Interviewer: The target is large ribosomal subunit protein uL24 from Chloroflexota: MAAKIRRNDTVYVAAGKDRGKRGTVERVIPSKSRVVVQGVNIIKKHQRPQPGVRQGGIIEMPNPLHISNVRLICPHCDKAVRVSFGTLEDGRKVRRCKTCNETID

The starting antibody Fv, with its heavy (HC) and light (LC) chains each numbered sequentially, is: VH: EVKLVESGGGLVQPGGSLRLACATSGFTFKKYDMSWVRQPPGKALEWLGFIESEEYGETTEYSASVKGRFTISRDNSQSSLYLQMNTLRAEDSATYYCARESKRIYGALAYWGQGTLVTVSA VL: DIVMTQSPSSLAVSAGEKVTMNCKSSQSAKLDGFVMDFLAWYQQKPGQSPKLLIYWASTRQSGVPDRFTGSGSGTDFALTISSVQAEDLAVYYCKQSVSYRTFGGGTKLEIK

Predicted structure:
Amino acid sequence: MAAKIRRNDTVYVAAGKDRGKRGTVERVIPSKSRVVVQGVNIIKKHQRPQPGVRQGGIIEMPNPLHISNVRLICPHCDKAVRVSFGTLEDGRKVRRCKTCNETID
Amino acid sequence: EVKLVESGGGLVQPGGSLRLACATSGFTFKKYDMSWVRQPPGKALEWLGFIESEEYGETTEYSASVKGRFTISRDNSQSSLYLQMNTLRAEDSATYYCARESKRIYGALAYWGQGTLVTVSA
Amino acid sequence: DIVMTQSPSSLAVSAGEKVTMNCKSSQSAKLDGFVMDFLAWYQQKPGQSPKLLIYWASTRQSGVPDRFTGSGSGTDFALTISSVQAEDLAVYYCKQSVSYRTFGGGTKLEIK
């Protein structure tokens, strides 16, 4: 199955506490249908003081989002879009923006 | 452009002292934790310690191999990181790197200097 | 104190071959409350400073080619290069950052 969301895509967050934000896809986790998006779904925890860790500080990490909660932002029309899949002349599979019909890849 | 430049390496006798500097530019130095890492010729990388940003009090932590002998400090007005090395031993001979700790990716070292060579020999 | 053990210590392959190198942590590379591991991979080419390749065990740093794949969780990790290129000649280091920072002993990759 061709992937709709890939690393380095810009996505729109469609649900949850970060709804309405945009971010760059940092990692895709296909086995769990999740993505990691920069600046989105940040988990912050106070780390207990220990040797080798930040004293009294907060460590942060983005928690993965389910792929159904994000939408691709087309780099050509700058909108949250649906994609279709096409084949280039050399046989490569690519994504196309259904709104502006440009090749996304 | 983030830039880190180490200096102060050289030849020193066992039991001696040496002070390394890391001049930084291209970022707001005081906002970042900084690390020192060394590499003996032909051997593995070894993390030595870090110093926290101004916001977190500039506290230091050290690996067991250098604790008590090495001191990390910083001068935020000069955007400079320092490593004071005392009671040097032959096994301290290495290339010494400074590296910037990531704010977003805890523990990651994405920016490194070119390194400065320290040779401890009689 | 966390010990990082890498294997093999060295290997040589032909360009285009797939390689996998391993990193084992004596303790978990997770901190309580976080889902991803505090495990990174670095590449050091001859005469150069180390370069960050992978963080959080399997997230590629910007500019790192897709042929580099990090995998594993907890204590057992691997770096795979799907089709080795000549420019991949380097020593590869894993590093944990849950308690201090500890590099592994490195895996030297040579191209025949």
């Amino acid at each position: 199955m061709a992937a709709k969301i890939r690393r380095n895509d810009t996505v729109y967050v469609a649900a949850g506490k970060d709804r309405g934000k945009r971010g760059t896809v940092e990692r895709v986790i296909p086995s769990k249908s999740r993505v990691v998006v920069q600046g989105v779904n940040i988990i912050k925890k106070h780390q207990r003081p220990q040797p080798g860790v930040r004293q009294g500080g907060i460590i942060e990490m983005p928690n993965p989002l389910h792929i159904s909660n994000v939408r691709l932002i087309c780099p050509h029309c700058d909108k949250a879009v649906r994609v279709s899949f096409g084949t280039l002349e050399d046989g490569r599979k690519v994504r196309r923006c259904k709104t502006c019909n440009e090749t996304i890849d | 452009e983030v830039k880190l430049v180490e200096s102060g390496g050289g030849l020193v006798q066992p039991g001696g002292s040496l002070r390394l500097a890391c001049a930084t530019s291209g970022f707001t130095f005081k906002k970042y934790d900084m690390s020192w890492v060394r590499q003996p010729p032909g051997k593995a990388l070894e993390w030595l310690g870090f110093i926290e940003s101004e916001e977190y009090g500039e506290t230091t932590e050290y690996s067991a191999s250098v604790k008590g002998r090495f001191t990390i400090s910083r001068d935020n007005s000069q955007s400079s990181l320092y490593l004071q090395m005392n009671t040097l031993r032959a096994e301290d001979s290495a290339t010494y790197y400074c590296a910037r700790e990531s704010k977003r990716i805890y523990g990651a070292l994405a920016y490194w200097g070119q390194g400065t060579l320290v040779t401890v020999s009689a | 104190d966390i010990v990082m053990t890498q294997s093999p210590s060295s290997l040589a392959v032909s360009a285009g071959e797939k390689v996998t190198m391993n990193c084992k942590s004596s303790q978990s590379a997770k901190l309580d409350g976080f889902v991803m591991d505090f495990l990174a991979w670095y590449q050091q080419k001859p005469g150069q400073s180390p370069k960050l390749l992978i963080y959080w065990a399997s997230t590629r740093q910007s500019g790192v080619p897709d042929r580099f794949t990090g995998s594993g969780s907890g204590t057992d990790f691997a770096l795979t290069i799907s089709s080795v290129q000549a420019e991949d000649l380097a020593v590869y280091y894993c590093k944990q950052s849950v308690s201090y920072r500890t590099f592994g002993g490195g895996t030297k990759l040579e191209i025949k």

Designer: Every structure and effect here is predicted, and none comes from a binding measurement.

Interviewer: The first step is LC p.Leu31Asn/p.Trp56Ile/p.Ser58Asp. What do the original residues touch?

Designer: Leu31 grazes the target, Trp56 rests against target Glu26, Met61 and Pro62, and Trp56's backbone and Ser58 hydrogen-bond to target Arg27. Predicted affinity decreases sharply, so the start remains the baseline. No reliable pose emerges; losing the broad tryptophan ring may contribute.

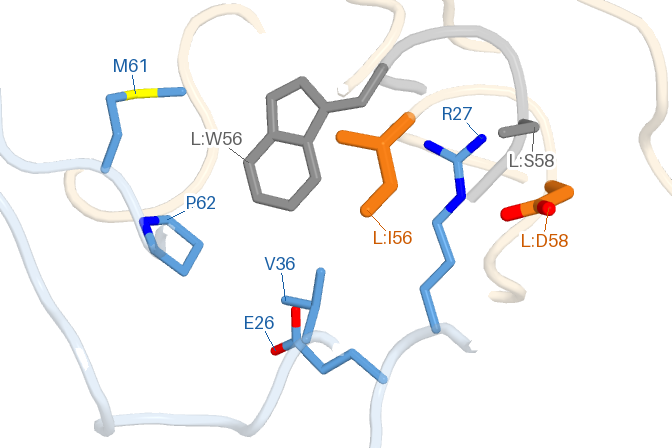
LC p.Trp56Ile/p.Ser58Asp near target Glu26, Arg27 and Met61, with old side chains gray, new ones orange and target residues blue. Here and below, any dashes link polar atoms that lie close in one sampled model; the discussion ignores those that don't recur across predictions.

Interviewer: What about LC p.Arg101Pro?

Designer: Arg101 hydrogen-bonds to the backbone of target Gly52. The edit is expected to hurt and is dropped. Proline makes no lasting contact here, and the missing bond probably matters in this setting.

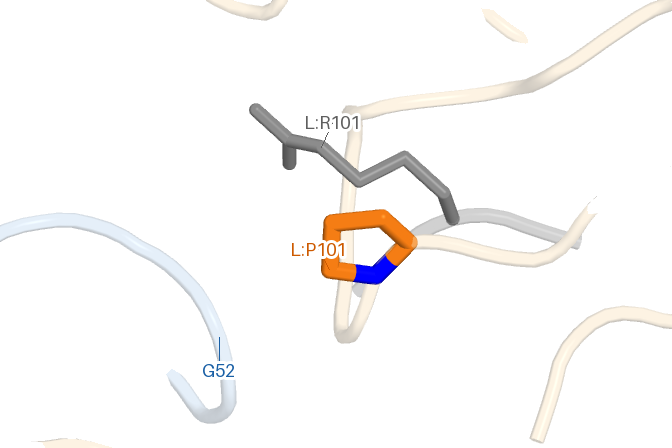
LC p.Arg101Pro near target Gly52.

Interviewer: And LC p.Arg60Leu?

Designer: Arg60 lies against target Arg7, positive beside positive. Predicted affinity increases, making this the baseline. Leucine keeps the contact, presumably without the repulsion.

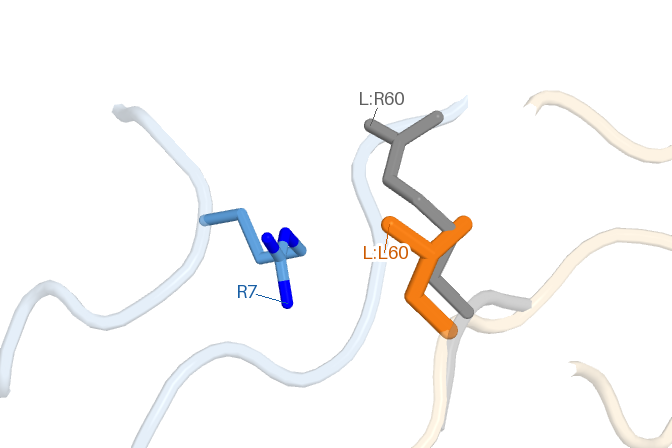
LC p.Arg60Leu beside target Arg7.

Interviewer: Next is HC p.Glu52Gln/p.Tyr56Phe with LC p.Ser58Ala.

Designer: Glu52 and Tyr56 both touch target Arg54, Glu52 bonds to the target Gln55 backbone, and Ser58 now only brushes target Arg27. This is a better predicted binder, and all three edits carry forward. Gln52 keeps the backbone bond, while Phe56 settles against target Gly56 and Gly57. A nonpolar ring may suit that exposed backbone, though no edit is isolated.

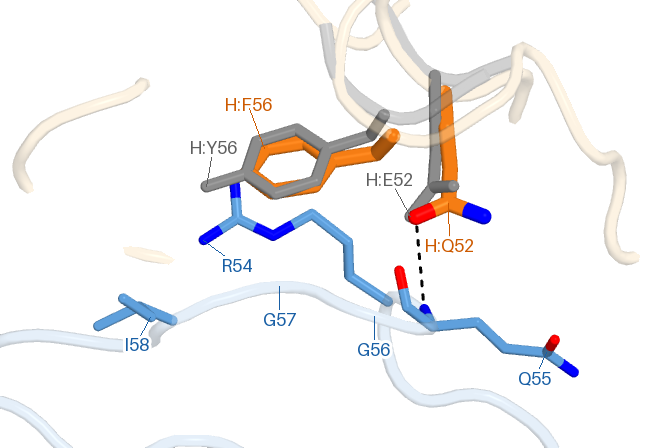
HC p.Glu52Gln/p.Tyr56Phe along target Arg54 to Ile58.

Interviewer: What happens with HC p.Phe56Tyr and LC p.Ala58Ser/p.Leu60Arg?

Designer: These restore starting residues where Phe56 meets the target glycines, Ala58 skims target Arg27 and Leu60 meets target Arg7. They are predicted to destabilize the complex greatly, so the baseline stands. The pose shifts, and although Tyr56 and Ser58 form hydrogen bonds, HC Asp33 loses its salt bridge to target Arg54. Renewed repulsion at target Arg7 plausibly contributes.

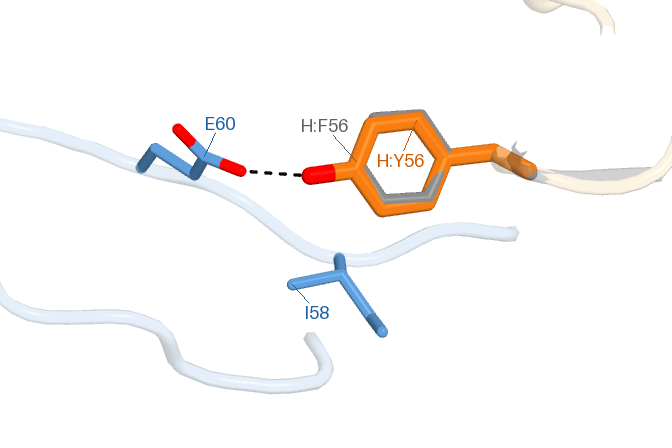
HC p.Phe56Tyr near target Ile58 and Glu60, with the old binder overlaid on the new pose.

Interviewer: How about HC p.Tyr106Asn with LC p.Asp32Glu/p.Tyr55Phe?

Designer: Tyr106, in the third HC loop, leans on target Arg54 and Ile59. Asp32 hardly reaches the target, and framework Tyr55 hydrogen-bonds to target Glu26. Predicted affinity is far lower, and the set is discarded. There is no dependable pose to inspect, but losing Tyr106's ring or Tyr55's hydroxyl could be responsible.

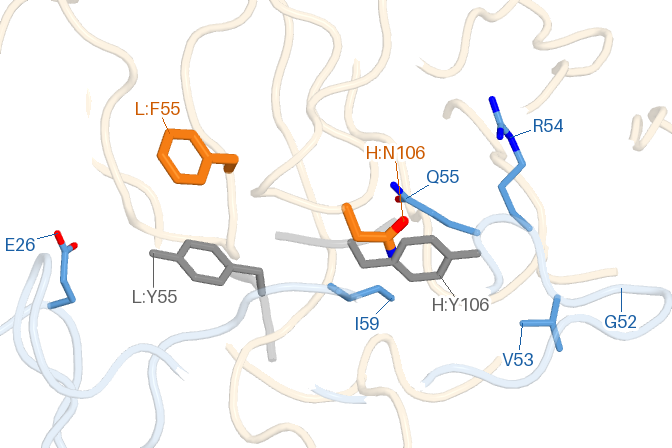
HC p.Tyr106Asn and LC p.Tyr55Phe with target Glu26, Arg54 and Ile59.

Interviewer: Then LC p.Phe34Val/p.Val35Thr/p.Tyr100Asn?

Designer: Phe34, in the first LC loop, covers target Lys45, Ile59, Glu60 and Met61. Val35 is peripheral, and Tyr100 sits against target Gly52, bonded backbone to backbone. The result is a much poorer predicted binder and is set aside. Its placement is uncertain; shrinking both aromatics probably removes too much contact surface.

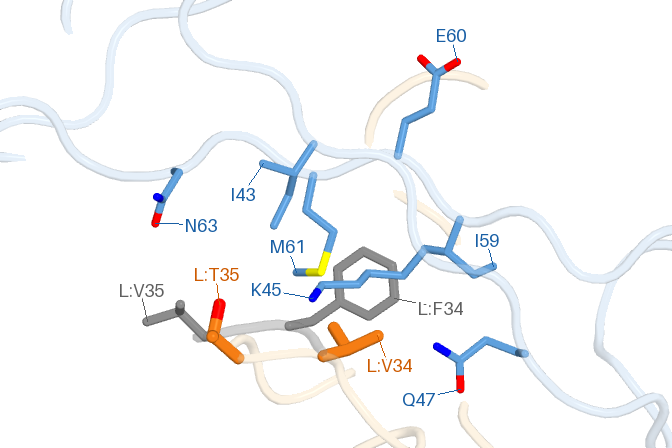
LC p.Phe34Val/p.Val35Thr near target Lys45, Ile59, Met61 and Asn63.

Interviewer: What of HC p.Glu55Lys/p.Ala108Leu with LC p.Arg101Pro?

Designer: None of these residues, Arg101 included, holds a steady target contact in the current baseline. Together the edits are predicted to stabilize the complex, and this becomes the baseline. Pro101 now touches target Arg54, while Lys55 and Leu108 make no lasting contact. HC Asp33 trades its salt bridge for a bond to the target Gln55 backbone, and HC Gln52 gains one to target Gly56. Proline may be acceptable now because the arginine's bond is already gone, but the credit cannot be divided.

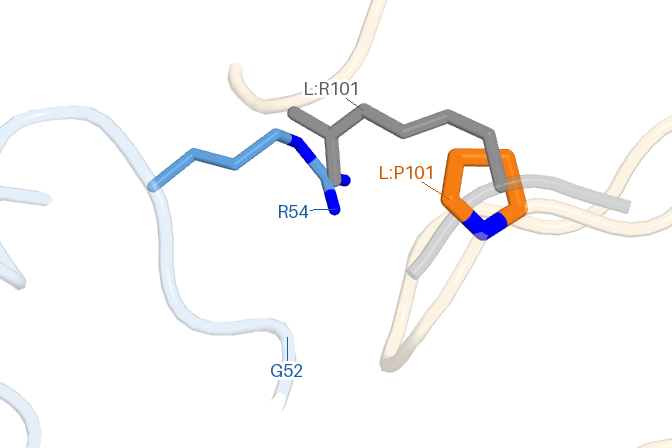
LC p.Arg101Pro with target Gly52 and Arg54.

Interviewer: Now HC p.Arg104Gln with LC p.Phe34Pro/p.Tyr100Leu.

Designer: Arg104 forms a salt bridge with target Glu26, Phe34's patch now includes target Ile43, and Tyr100 lies over target Pro51 and Gly52. Predicted affinity decreases steeply, leaving the baseline unchanged. The model finds no convincing arrangement. A charge pair and both rings go at once, so any could be the cause.

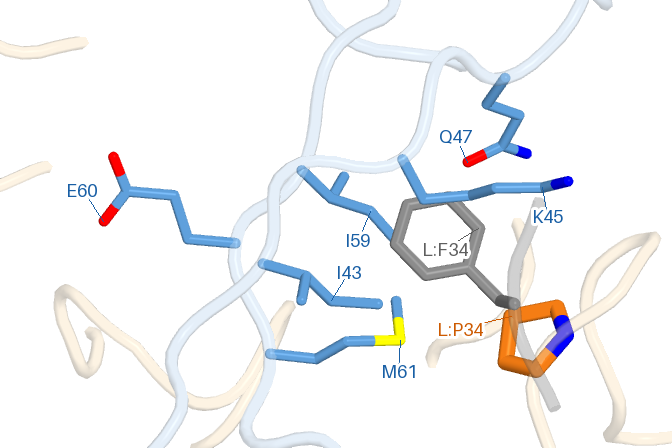
LC p.Phe34Pro near target Ile43, Lys45, Ile59 and Met61.

Interviewer: And HC p.Asp33Glu with LC p.Gly33Arg/p.Thr59Ser?

Designer: Asp33 bonds to the target Gln55 backbone, Gly33 skirts target Ile43 and Lys45, and Thr59 touches target Glu26 and Arg27. Predicted affinity is lower, so none is kept. Glu33 pairs with target Arg54, and Arg33 bonds to the target Lys44 backbone. However, Ser59 loosens, and HC Gln52 and Phe56 lose contacts along target Gln55 to Ile58, which may outweigh the gains.

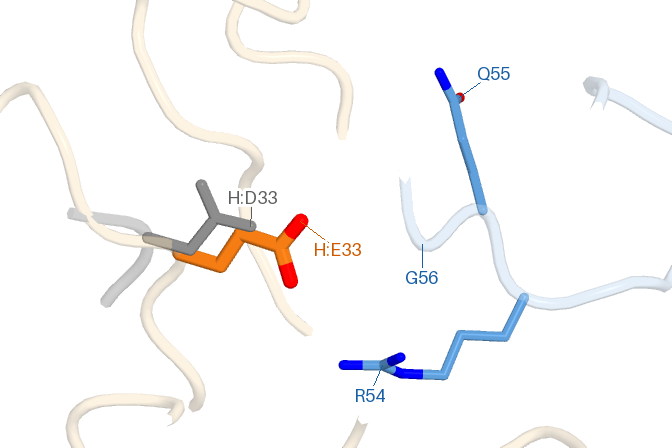
HC p.Asp33Glu beside target Arg54, Gln55 and Gly56.

Interviewer: What does LC p.Phe34Asp do alone?

Designer: Phe34 spans target Ile43, Lys45, Ile59, Glu60 and Met61. The edit is expected to hurt badly and is rejected. No trustworthy pose remains. A small, charged side chain probably cannot cover this largely hydrophobic patch, and target Glu60 may repel it.

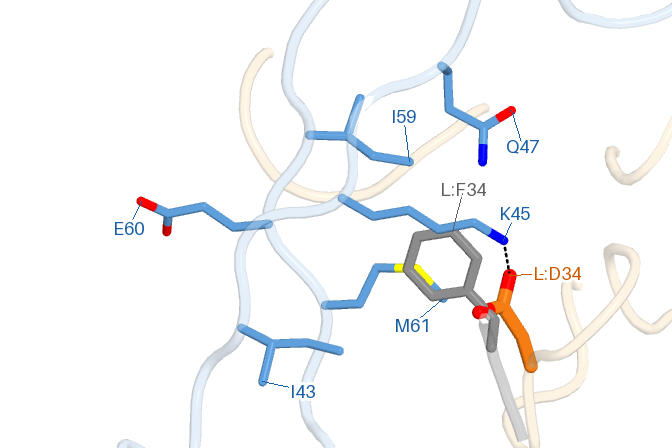
LC p.Phe34Asp facing target Ile43, Lys45, Ile59, Glu60 and Met61.

Interviewer: Next, HC p.Asp33Ser/p.Arg104Lys with LC p.Tyr55Gln.

Designer: Asp33 holds the target Gln55 backbone, while Arg104 and Tyr55 both engage target Glu26. This is a far poorer predicted binder, and the baseline holds. Ser33 and Gln55 of the binder lose steady contact, and Lys104 lies against target Glu60 instead. Keeping the positive charge does not preserve the Glu26 pairing here, perhaps because arginine's reach and shape matter.

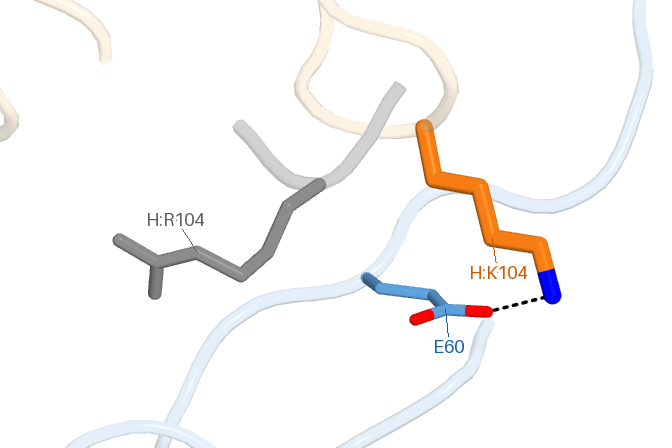
HC p.Arg104Lys near target Glu60, with the old binder overlaid on the new pose.

Interviewer: How do HC p.Tyr106Lys and LC p.Gly33Thr/p.Phe38Gly fare?

Designer: Tyr106 bonds to the target Arg54 backbone and touches target Gln55 and Ile59. Gly33 is marginal, and Phe38 presses on target Ile59 and Met61. The edits are predicted to destabilize the complex severely and go no further. The pose is unresolved, but removing both rings probably uncovers target Ile59, and lysine brings positive charge near target Arg54.

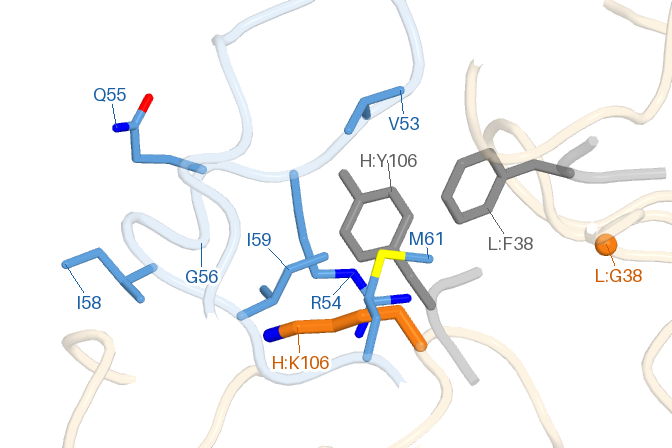
HC p.Tyr106Lys and LC p.Phe38Gly near target Arg54, Ile59 and Met61.

Interviewer: What about HC p.Phe50Leu with LC p.Tyr55Ser/p.Tyr100Trp?

Designer: Phe50 touches target Gly52 and Arg54, Tyr55 bonds to target Glu26, and Tyr100 covers target Pro51 and Gly52. Predicted affinity decreases, so the baseline stays. Trp100 spreads along target Gly52 to Arg54, but Leu50 retains only Arg54 and Ser55 loses its contact. The bonds to the target Gln55 and Gly56 backbones from HC Asp33 and Gln52 also go, losses the larger ring apparently cannot offset.

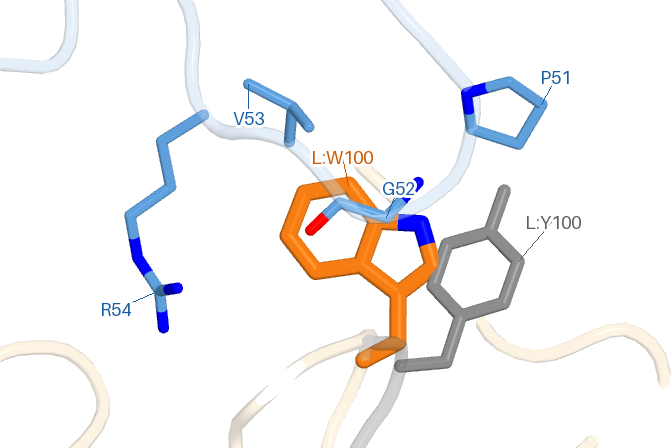
LC p.Tyr100Trp along target Pro51 to Arg54.

Interviewer: Then HC p.Phe56Tyr with LC p.Met36Leu/p.Ala58Ser?

Designer: Phe56 lies along target Gln55, Gly56 and Ile58, Met36 bridges target Val36 and Met61, and Ala58 meets target Arg27. Predicted affinity is much lower, and the edits are dropped. Tyr56 keeps only target Gln55, Leu36 keeps only target Met61, and Ser58 makes faint contact. Thinner packing at these sites is the likely cost.

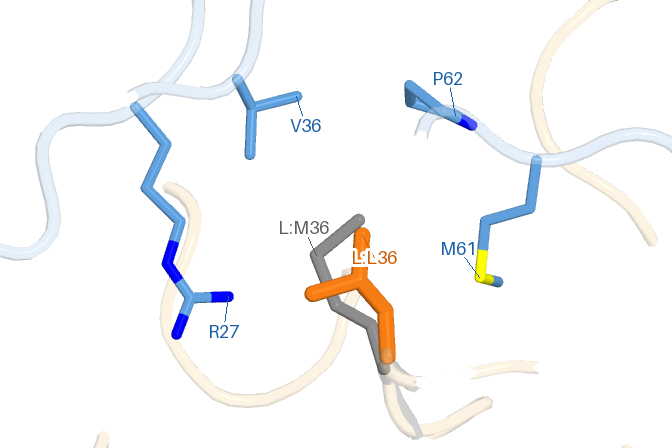
LC p.Met36Leu near target Val36 and Met61.

Interviewer: And HC p.Asp33Thr/p.Phe56His/p.Arg104Lys?

Designer: Asp33 and Phe56 hold the stretch around target Gln55, and Arg104 pairs with target Glu26. The combination is expected to hurt considerably and is not adopted. His56 bonds to the target Gly56 backbone but leaves target Ile58, while Thr33 and Lys104 only graze the target. The salt bridge again disappears with lysine, which may explain part of the decline.

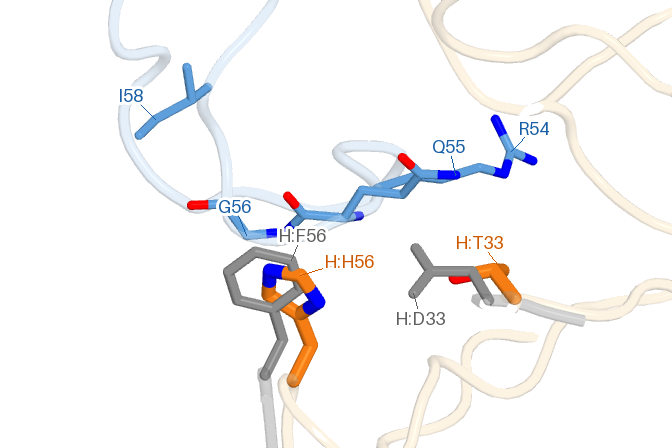
HC p.Asp33Thr/p.Phe56His near target Arg54, Gln55, Gly56 and Ile58.

Interviewer: What happens with HC p.Tyr106Ser by itself?

Designer: Tyr106 bonds to the target Arg54 backbone and nestles against target Arg54, Gln55 and Ile59. Serine gives a poorer predicted binder, so tyrosine stays. Ser106 just brushes target Val53, and HC Asp33 and Gln52 lose their bonds to target Gln55. The ring probably both fills space and steadies the target loop for its neighbors.

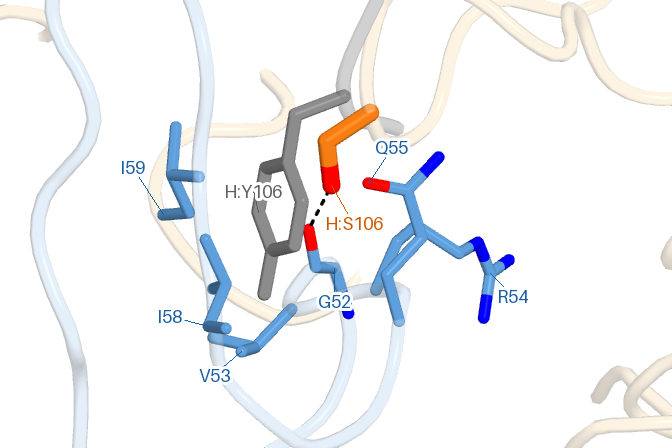
HC p.Tyr106Ser near target Val53, Arg54, Gln55 and Ile59.

Interviewer: How about HC p.Phe56Met/p.Ser102Met with LC p.Leu60Thr?

Designer: Phe56 contacts target Gln55, Gly56 and Ile58, Ser102 skims target Gln55, and Leu60 rests on target Arg7. Predicted affinity decreases markedly, and the baseline is retained. Thr60 hydrogen-bonds to target Arg7, but neither methionine makes firm contact, and HC Arg104 ends up near the like charge of target Lys44. Losing the flat ring may contribute.

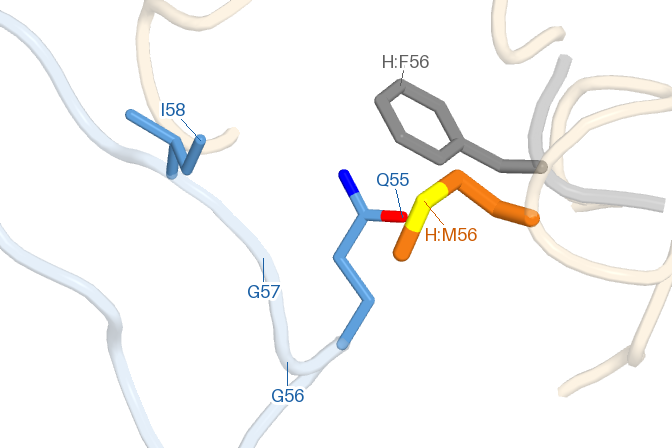
HC p.Phe56Met along target Gln55 to Ile58.

Interviewer: Which design is best overall?

Designer: The one carrying HC p.Glu52Gln/p.Glu55Lys/p.Tyr56Phe/p.Ala108Leu and LC p.Ser58Ala/p.Arg60Leu/p.Arg101Pro. Its predicted affinity is far higher than the start's, and its interface is confidently modelled. The sequence is: VH: EVKLVESGGGLVQPGGSLRLACATSGFTFKKYDMSWVRQPPGKALEWLGFIQSEKFGETTEYSASVKGRFTISRDNSQSSLYLQMNTLRAEDSATYYCARESKRIYGLLAYWGQGTLVTVSA VL: DIVMTQSPSSLAVSAGEKVTMNCKSSQSAKLDGFVMDFLAWYQQKPGQSPKLLIYWAATLQSGVPDRFTGSGSGTDFALTISSVQAEDLAVYYCKQSVSYPTFGGGTKLEIK

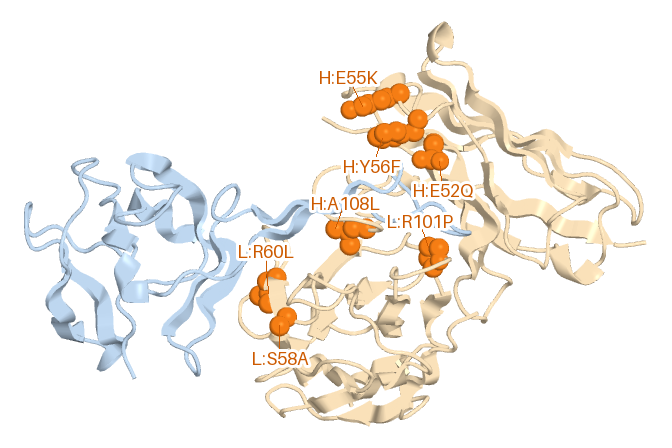
The whole final complex, with the target pale blue, the binder pale orange and side chains that differ from the start as orange spheres.

Interviewer: What does this target want from a binder?

Designer: The predictions favor hydrophobic cover over target Ile59 and Met61, supplied by LC Phe34, Met36, Phe38 and Trp56 and by HC Tyr106. Along the target loop from Pro51 to Gly56, they favor rings at HC 50, 56 and 106 and LC 100, with HC Asp33 and Gln52 bonding to the backbone. Target Arg54 pairs with HC Glu101, target Glu26 suits HC Arg104 and LC Tyr55, and target Arg7 suits neutral LC Leu60 alongside acidic LC Asp66.

Single edits give the clearest support for LC Phe34, LC Leu60 and HC Tyr106; the other preferences rest on grouped edits or modelled contacts. The predictions argue against shrinking the aromatic side chains, putting an acid on the hydrophobic patch, placing positive charge beside target Arg7, or counting on a new polar contact to make up for lost packing.